A nanobody against a DUF305 domain-containing protein

A lysine on one of the target's helices was the hub of the starting complex, where acidic side chains, an aromatic ring and the backbone of the nanobody's CDR3 loop all converged. The target was a DUF305 domain-containing protein from Cytophagales, possibly a single domain of it. Every structure and binding effect described here came from a model's predictions, and none should be taken as an experimental result.

The target sequence: MKRNSFLAAGLLSLFLSVSALAQTTTSAASPLVIPLQQAASKLKSVQVTGDPDYDYVFRMRLLGQGALEMAKVEALQGTDPATKQKAQAFVEAKQKELADLEALQRQMRPSRPNQAYVQQQSRQVEAIVLKMQPDGVAAKLTGKLDDDFSTLLTEYNRDASDLSKAYLSFGTNASVKAVAQKMVAN

The starting nanobody: QVQLQESGGGLVQAGGSLRLSCAASERISSLYAMGWFRQGPGKEREFAAAISWSDGSTYYADSVKGRFTISRDNDKNTVYLQMNSLKPDDTAVYYCAADNFSLLLSDFKKVFADYWGQGTQVTVSS

Predicted starting complex, target first:
């Protein structure tokens, strides 16, 4: 039953088939939340170096890519013109931001792991992962795409700010710190 | 729901070649990349190779570069790994992986992919 690609005995937990338990699962999630959930899963699983500057950039790229994909869904499938325009503006801004973060990451060679940063950033990642479980923010969504976009964008901005605040206590790269300061300022 | 199925593993003498295949059971929406990881006896799973689904660009681990070639057939939802000049250190279970989250191809080695196969054994004898 199962998990990923495995038919573990664990079929179970869930439901329904039962077998459905079942299992099921559920691809019933809102198309807006799916990319954020994928980002959270990758934030938890990513092999990081422990270097605050390098790892912050990589995590912001993961989180931001999820938000970018979420905003594309709203821009394409939303119904309120003002909300769709906001989503499209977000797509354009985020694409440039992600390209800038990618360029920064390519220029860096991680060299100085910092265990205190690893522990503190892990707490922020765990909070994001918990929020993105099916009984977290997804359970509060209404099914009205425009409203759900606004809710999820607020959650993304909070997560981006939280990761950035945690980084700024440890960061040493001026360009990366400037990015983080911008994320905190809103 | 998507299942990845590897094939082509087996026993081969050092210096020999094998070709692995991995087919997805159905088309994966927004597929970004597919690749191969391997786990040798007593070792942790390590990245071997990845290929972009959109433009066919490739990325290899240093340990296999020049000896292994990854390729794809988009119409068949299949990725291939041609393994030449095999060494005993290449003995491992080889896992196919696929991901539909858009990242740099080089990041594929650093994240847990969305889909995994059950693995195929490759054994290289001295």
């Amino acid at each position: 039953m199962k998990r990923n690609s495995f038919l573990a005995a664990g079929l179970l937990s869930l439901f329904l088939s039962v077998s459905a338990l079942a299992q099921t699962t559920t691809s019933a999630a809102s198309p807006l939340v799916i990319p954020l959930q994928q980002a959270a899963s990758k934030l938890k699983s990513v092999q990081v170096t422990g270097d605050p500057d390098y790892d912050y950039v990589f995590r912001m790229r993961l989180l931001g890519q999820g938000a970018l994909e979420m905003a594309k869904v709203e821009a394409l499938q939303g119904t309120d013109p003002a909300t769709k325009q906001k989503a499209q503006a977000f797509v354009e801004a985020k694409q440039k931001e992600l390209a800038d973060l990618e360029a920064l990451q390519r220029q860096m060679r991680p060299s100085r792991p910092n265990q205190a940063y690893v522990q503190q950033q892990s707490r922020q990642v765990e909070a994001i992962v918990l929020k993105m479980q099916p009984d977290g923010v997804a359970a509060k969504l209404t099914g009205k795409l425009d409203d759900d976009f606004s809710t999820l964008l607020t959650e993304y901005n909070r997560d981006a700010s939280d990761l950035s605040k945690a980084y700024l206590s440890f960061g040493t790269n001026a360009s990366v710190k400037a990015v983080a300061q911008k994320m905190v300022a809103n | 729901q998507v299942q990845l199925q590897e094939s082509g593993g087996g026993l081969v003498q050092a210096g020999g070649s094998l070709r692995l295949s991995c087919a997805a059971s159905e088309r994966i929406s927004s597929l970004y990349a597919m690749g191969w990881f391997r786990q040798g006896p007593g070792k942790e799973r390590e990245f071997a190779a990845a290929i972009s689904w959109s433009d066919g660009s490739t990325y290899y681990a240093d340990s296999v570069k020049g000896r292994f070639t990854i390729s794809r057939d988009n119409d068949k939802n299949t990725v291939y790994l041609q393994m030449n000049s095999l060494k005993p250190d290449d003995t491992a279970v080889y896992y196919c992986a696929a991901d539909n989250f858009s990242l740099l191809l080089s990041d594929f080695k650093k994240v847990f992919a969305d889909y995994w196969g059950q693995g195929t054994q490759v054994t290289v004898s001295s």

Numbering runs sequentially along each chain, without an antibody scheme. The lysine was target Lys42, and every mutation fell in the binder's CDR3. Each variant was built on the running best, initially the starting nanobody, and compared with it.

1. p.Asn100Tyr was predicted to impair binding severely. Binder Asn100 had hydrogen-bonded to target Gln38, whereas the tyrosine variant could not be placed reliably on the target. The large ring may have been too bulky here.

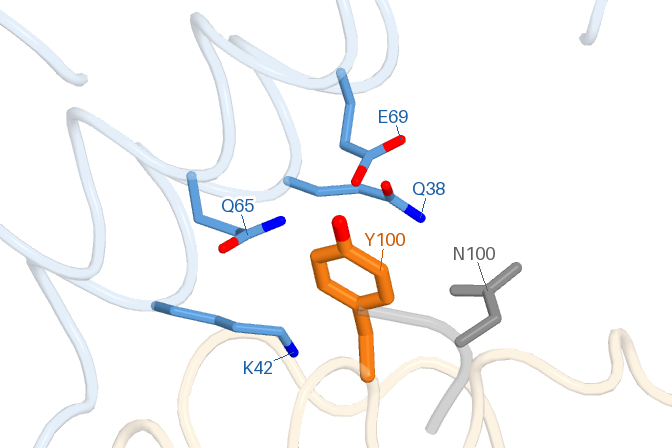
p.Asn100Tyr overlaid on the earlier pose near target Gln38 and Lys42, with the old side chain gray, the new one orange and target residues blue. In every panel, a dashed line is a polar contact in that particular model; only those that persist from model to model count as bonds in the text.

2. With p.Val111Ser/p.Asp114Gln, predicted binding was greatly impaired. Binder Val111 had rested against target Val46, and binder Asp114 had formed a salt bridge with target Lys42. No dependable complex emerged. Removing either the hydrophobic contact or the charge could have been responsible.

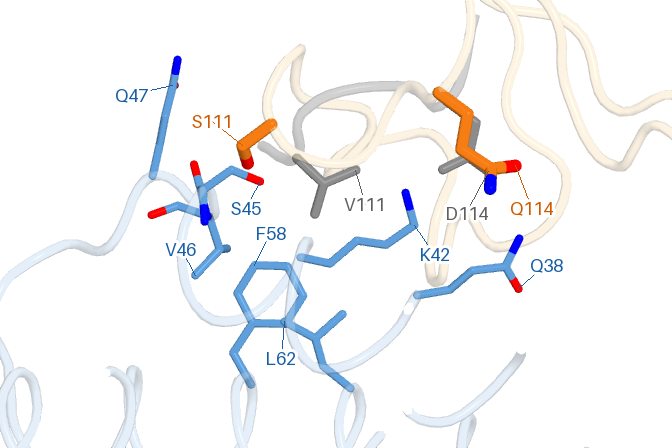
p.Val111Ser/p.Asp114Gln overlaid on the earlier pose near target Lys42 and Val46.

3. p.Lys110Gly was predicted to impair binding. Binder Lys110 had made a backbone-to-backbone hydrogen bond with target Gln47 and lain against target Phe58. Glycine can still make backbone bonds, so the uncertain pose that resulted perhaps reflected lost packing or a floppier loop.

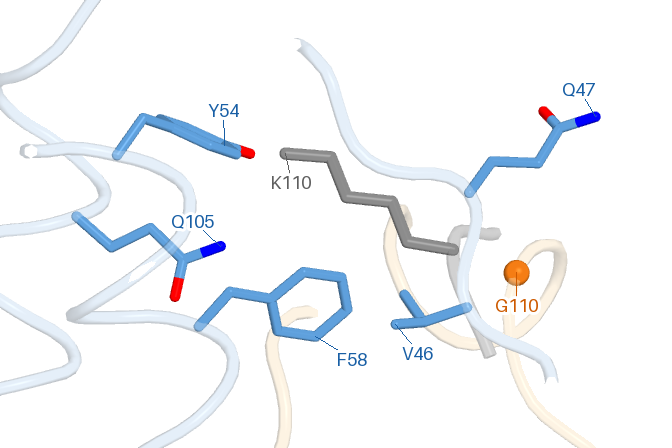
p.Lys110Gly with target Gln47 and Phe58.

4. p.Ser102Val impaired binding in the prediction. Binder Ser102 had sat against target Gln65, and with valine the binding mode became unclear. A branched, nonpolar side chain may have suited this polar neighbour poorly.

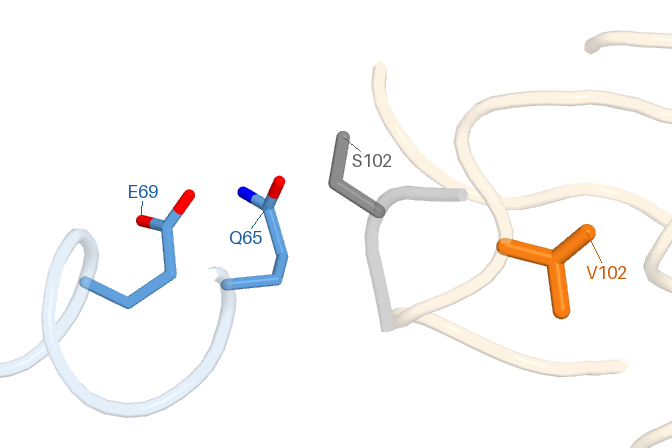
p.Ser102Val overlaid on the earlier pose near target Gln65 and Glu69.

5. The model predicted that p.Asp99Val would impair binding. Binder Asp99 had also formed a salt bridge with target Lys42. Valine cannot pair with a charge, which plausibly explained why no trustworthy pose was found.

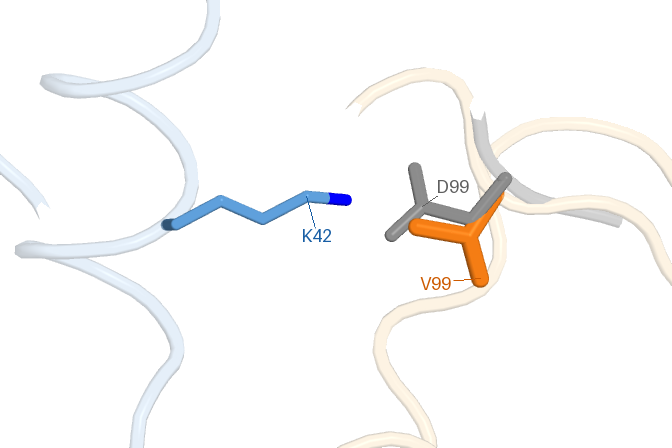
p.Asp99Val with target Lys42.

6. p.Asp107Arg was predicted to impair binding sharply. Binder Asp107 had leaned on target Phe58 and paired with target Arg61. Reversing the charge probably turned attraction into repulsion, and the model could not settle on a complex.

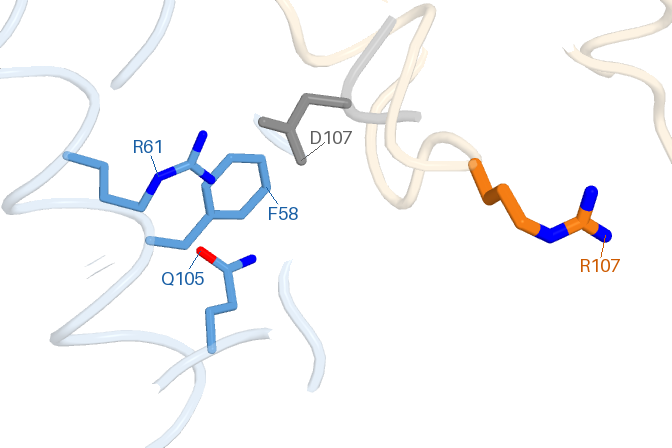
p.Asp107Arg overlaid on the earlier pose near target Phe58 and Arg61.

7. For p.Leu103Glu, the prediction was badly impaired binding. Binder Leu103 had nestled against target Leu62, while the glutamate variant lacked a convincing pose. Pushing a charge against a hydrophobic side chain was likely costly.

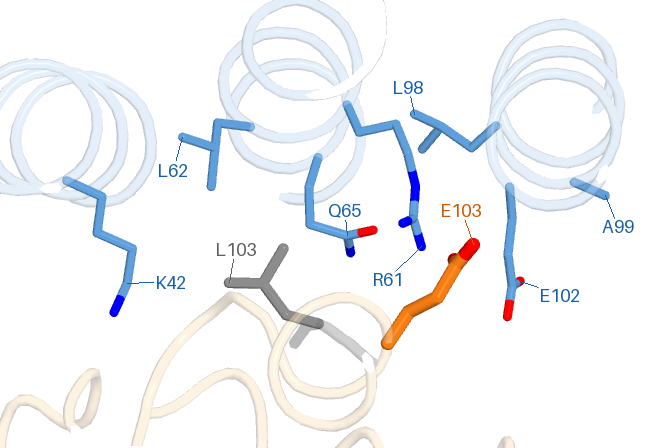
p.Leu103Glu with target Arg61, Leu62 and Gln65.

8. p.Phe101Ile/p.Leu104Ile was predicted to impair binding heavily. Binder Phe101 had spread across target Gln38, Ala39, Lys42, Leu62, Gln65 and Gly66, and binder Leu104 had met target Arg61 and Glu102. The variant had no reliable placement. Both replacements were hydrophobic, suggesting that shape mattered, though neither could be blamed alone.

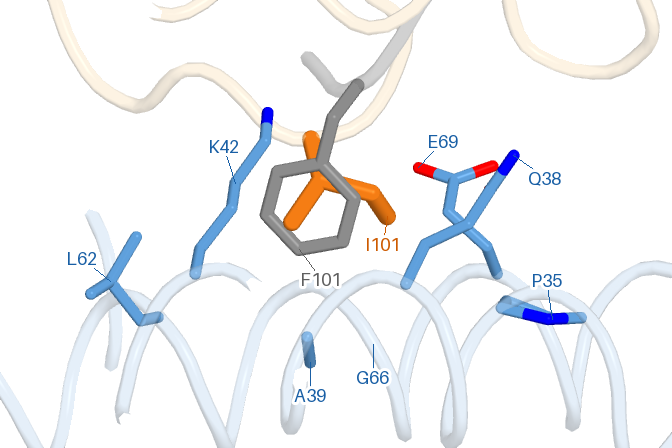
p.Phe101Ile with target Gln38, Ala39, Lys42 and Leu62.

9. p.Asp107Glu was predicted to improve binding and became the running best. Like aspartate, glutamate touched target Phe58 and formed a salt bridge with target Arg61. Meanwhile, binder Asn100 lost its bond to target Gln38, and binder Ser102 its packing against target Gln65. The longer acid may have reached more comfortably, but the contacts did not explain the gain.

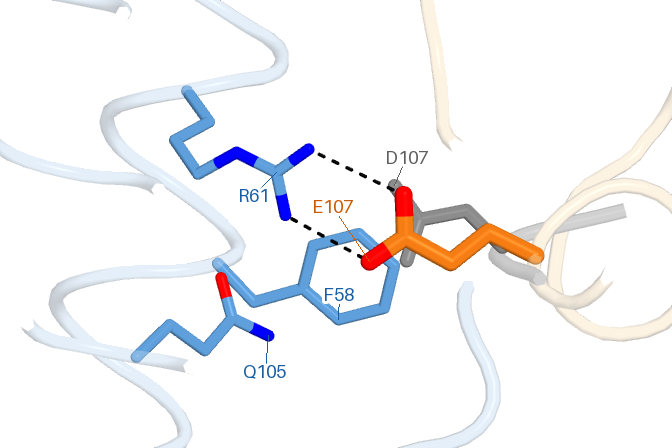
p.Asp107Glu with target Phe58 and Arg61.

10. p.Ser106Arg/p.Lys110Arg was predicted to improve binding greatly, and both mutations were carried forward. Binder Ser106 had made no lasting contact, but arginine hydrogen-bonded to the backbone of target Gln105 and Met108, despite the like charge of nearby target Arg109. Binder Arg110 kept the lysine's contacts and added packing against target Gln47 and a further bond to its backbone. Arginine's reach and hydrogen-bond donors suit exposed carbonyls, although the credit could not be divided.

The pose also shifted. Binder Ser102 gained backbone hydrogen bonds with target Arg61 and Gln65, and binder Leu104 met target Gln105. Binder Leu103 drew back from target Leu62, and the salt bridge from binder Glu107 to target Arg61 disappeared.

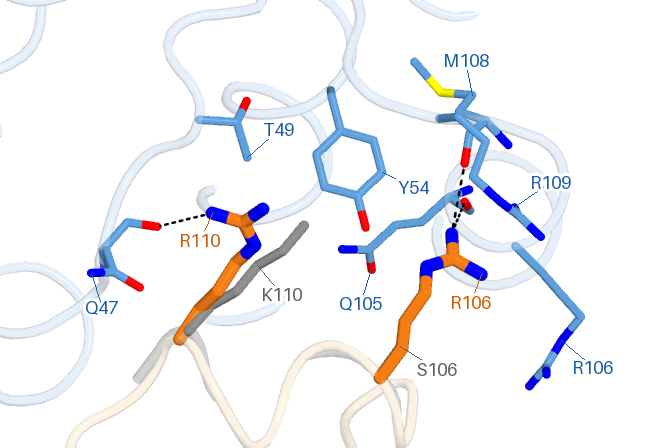
p.Ser106Arg/p.Lys110Arg, with the old binder overlaid on the new pose, near target Gln47, Gln105, Met108 and Arg109.

11. On this background, p.Ser102Val was predicted to impair binding severely. Binder Ser102 now made those backbone bonds with target Arg61 and Gln65, and valine again left the pose unresolved. Its branching may have hindered the close approach they required.

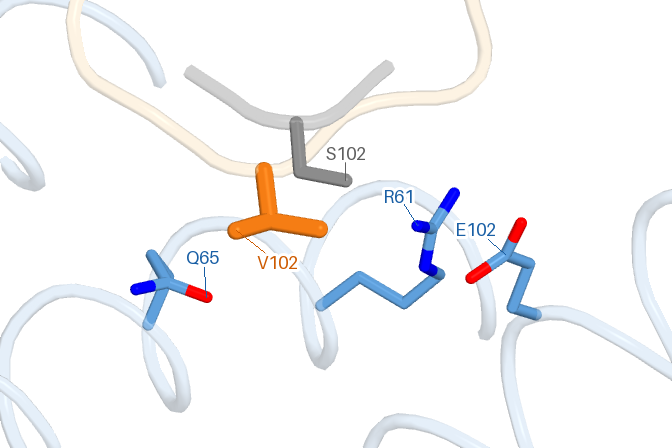
p.Ser102Val with target Arg61, Gln65 and Glu102.

12. p.Leu103Phe greatly impaired predicted binding. Binder Leu103 had only grazed target Phe58, Arg61 and Leu62, yet phenylalanine yielded no credible complex. Such light contacts explained little, though the ring may have crowded the loop.

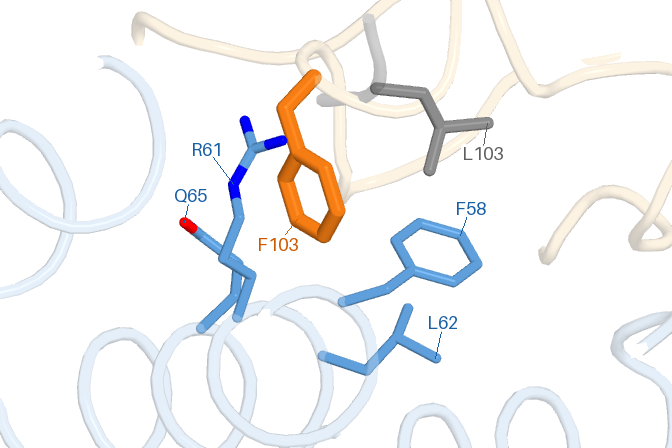
p.Leu103Phe with target Phe58, Arg61 and Leu62.

13. p.Val111Thr was predicted to impair binding. Binder Val111 by now lay against target Phe58, whereas threonine hydrogen-bonded to target Ser45 instead. The side chains are similar in shape, so the new bond apparently failed to repay the lost hydrophobic contact.

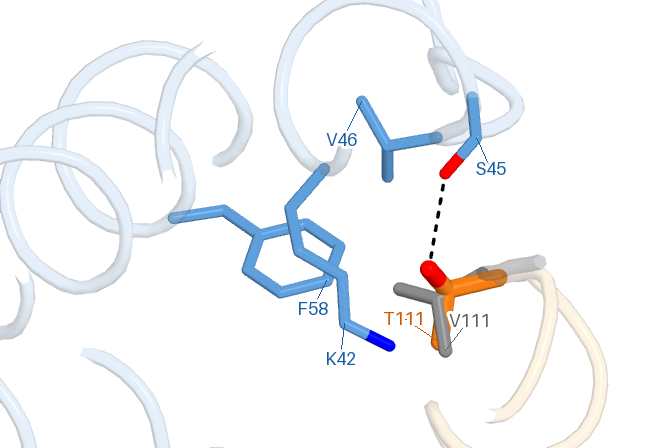
p.Val111Thr with target Ser45 and Phe58.

14. p.Asn100Thr improved predicted binding and joined the running best. Neither asparagine nor threonine held a persistent target contact at this stage, so the interface offered no explanation. A compact, branched residue may have steadied the loop.

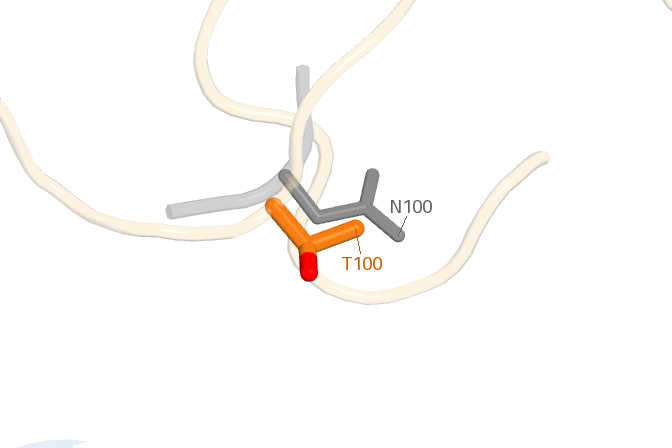
p.Asn100Thr, with no target residue close enough to be drawn.

15. p.Leu103Phe/p.Arg110Thr was predicted to impair binding drastically. Binder Phe103 merely brushed target Arg61. Binder Thr110 kept the backbone pairing with target Gln47 but lost arginine's extra bond and its packing on target Gln47 and Phe58. In the shifted pose, binder Glu107 regained target Arg61 but left target Tyr54. Phenylalanine alone had already fared badly, so threonine's share remained unknown.

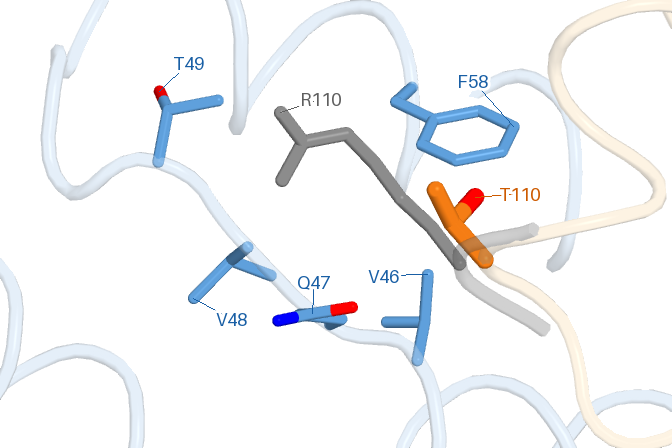
p.Arg110Thr with target Gln47 and Phe58.

16. With p.Leu104Gly, binding was predicted to be strongly impaired. Binder Leu104 had rested on target Gln105 and Arg106. Glycine removed that packing surface and probably loosened the loop, and no reliable pose remained.

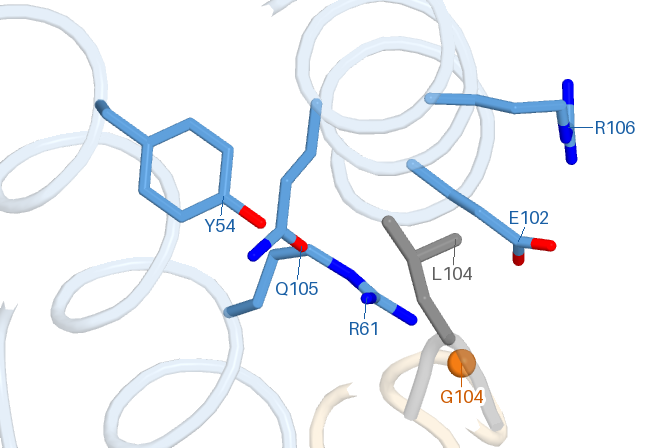
p.Leu104Gly overlaid on the earlier pose near target Gln105 and Arg106.

17. p.Phe112Leu was predicted to leave binding essentially unchanged and was not kept. Binder Phe112 had made backbone hydrogen bonds with target Lys42 and Ser45 while packing against the serine. Leucine lost the bond to target Ser45 but retained the rest, suggesting that the ring was dispensable.

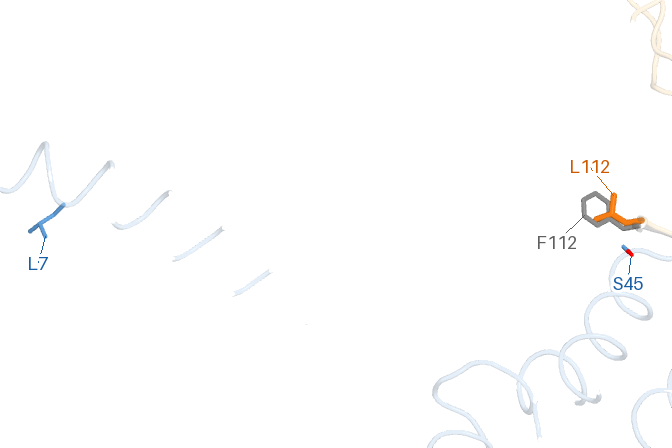
p.Phe112Leu with target Leu7 and Ser45.

18. p.Asp114Trp was predicted to impair binding profoundly. Binder Asp114 had formed a salt bridge with target Lys42. Tryptophan instead covered target Ala39, Lys42, Leu62, Gln65, Gly66 and Glu69, hydrogen-bonding with the lysine and the glutamate. As the pose moved, binder Asp99 also lost its salt bridge, and binder Phe101 left target Gln38 and Ala39. The new contacts seemingly could not replace those displaced.

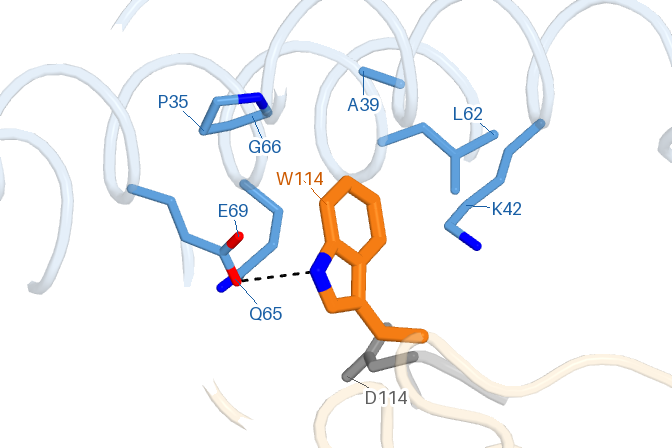
p.Asp114Trp, with the old binder overlaid on the new pose, near target Lys42, Leu62 and Glu69.

The overall best was variant 14, carrying p.Asn100Thr/p.Ser106Arg/p.Asp107Glu/p.Lys110Arg. Its interface was modelled with confidence, and it was predicted to bind far better than the starting nanobody.

The final sequence: QVQLQESGGGLVQAGGSLRLSCAASERISSLYAMGWFRQGPGKEREFAAAISWSDGSTYYADSVKGRFTISRDNDKNTVYLQMNSLKPDDTAVYYCAADTFSLLLREFKRVFADYWGQGTQVTVSS

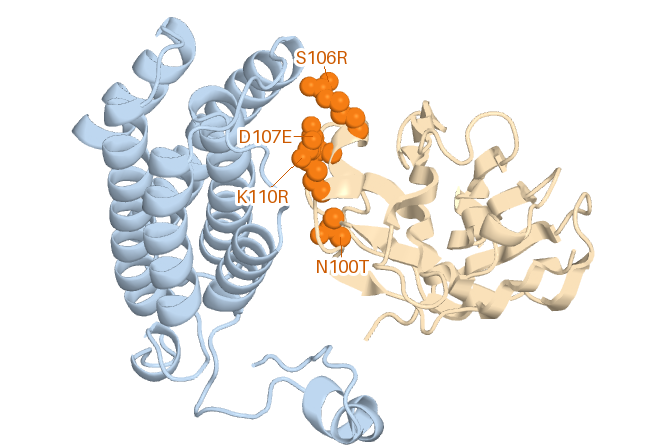
The whole final complex, with the target pale blue, the binder pale orange and side chains that differ from the start as orange spheres.

For this target, the predictions favored acids at binder positions 99 and 114 around target Lys42, with binder Phe101 filling the neighbouring helical surface. Target Phe58 was best met by binder Glu107, Arg110 and Val111, the glutamate also bonding to target Tyr54. Arginines at binder positions 106 and 110, introduced together, reached the target's backbone at Gln105, Met108 and Gln47.

Within the binder's loop, the predictions preferred a small serine at 102, leucines at 103 and 104, and threonine at 100, while 112 accepted leucine or phenylalanine. They argued against large rings at 100, 103 and 114, glycine at 104 or 110, valine at 99 or 102, an acid at 103, a positive charge at 107 and a polar residue at 111.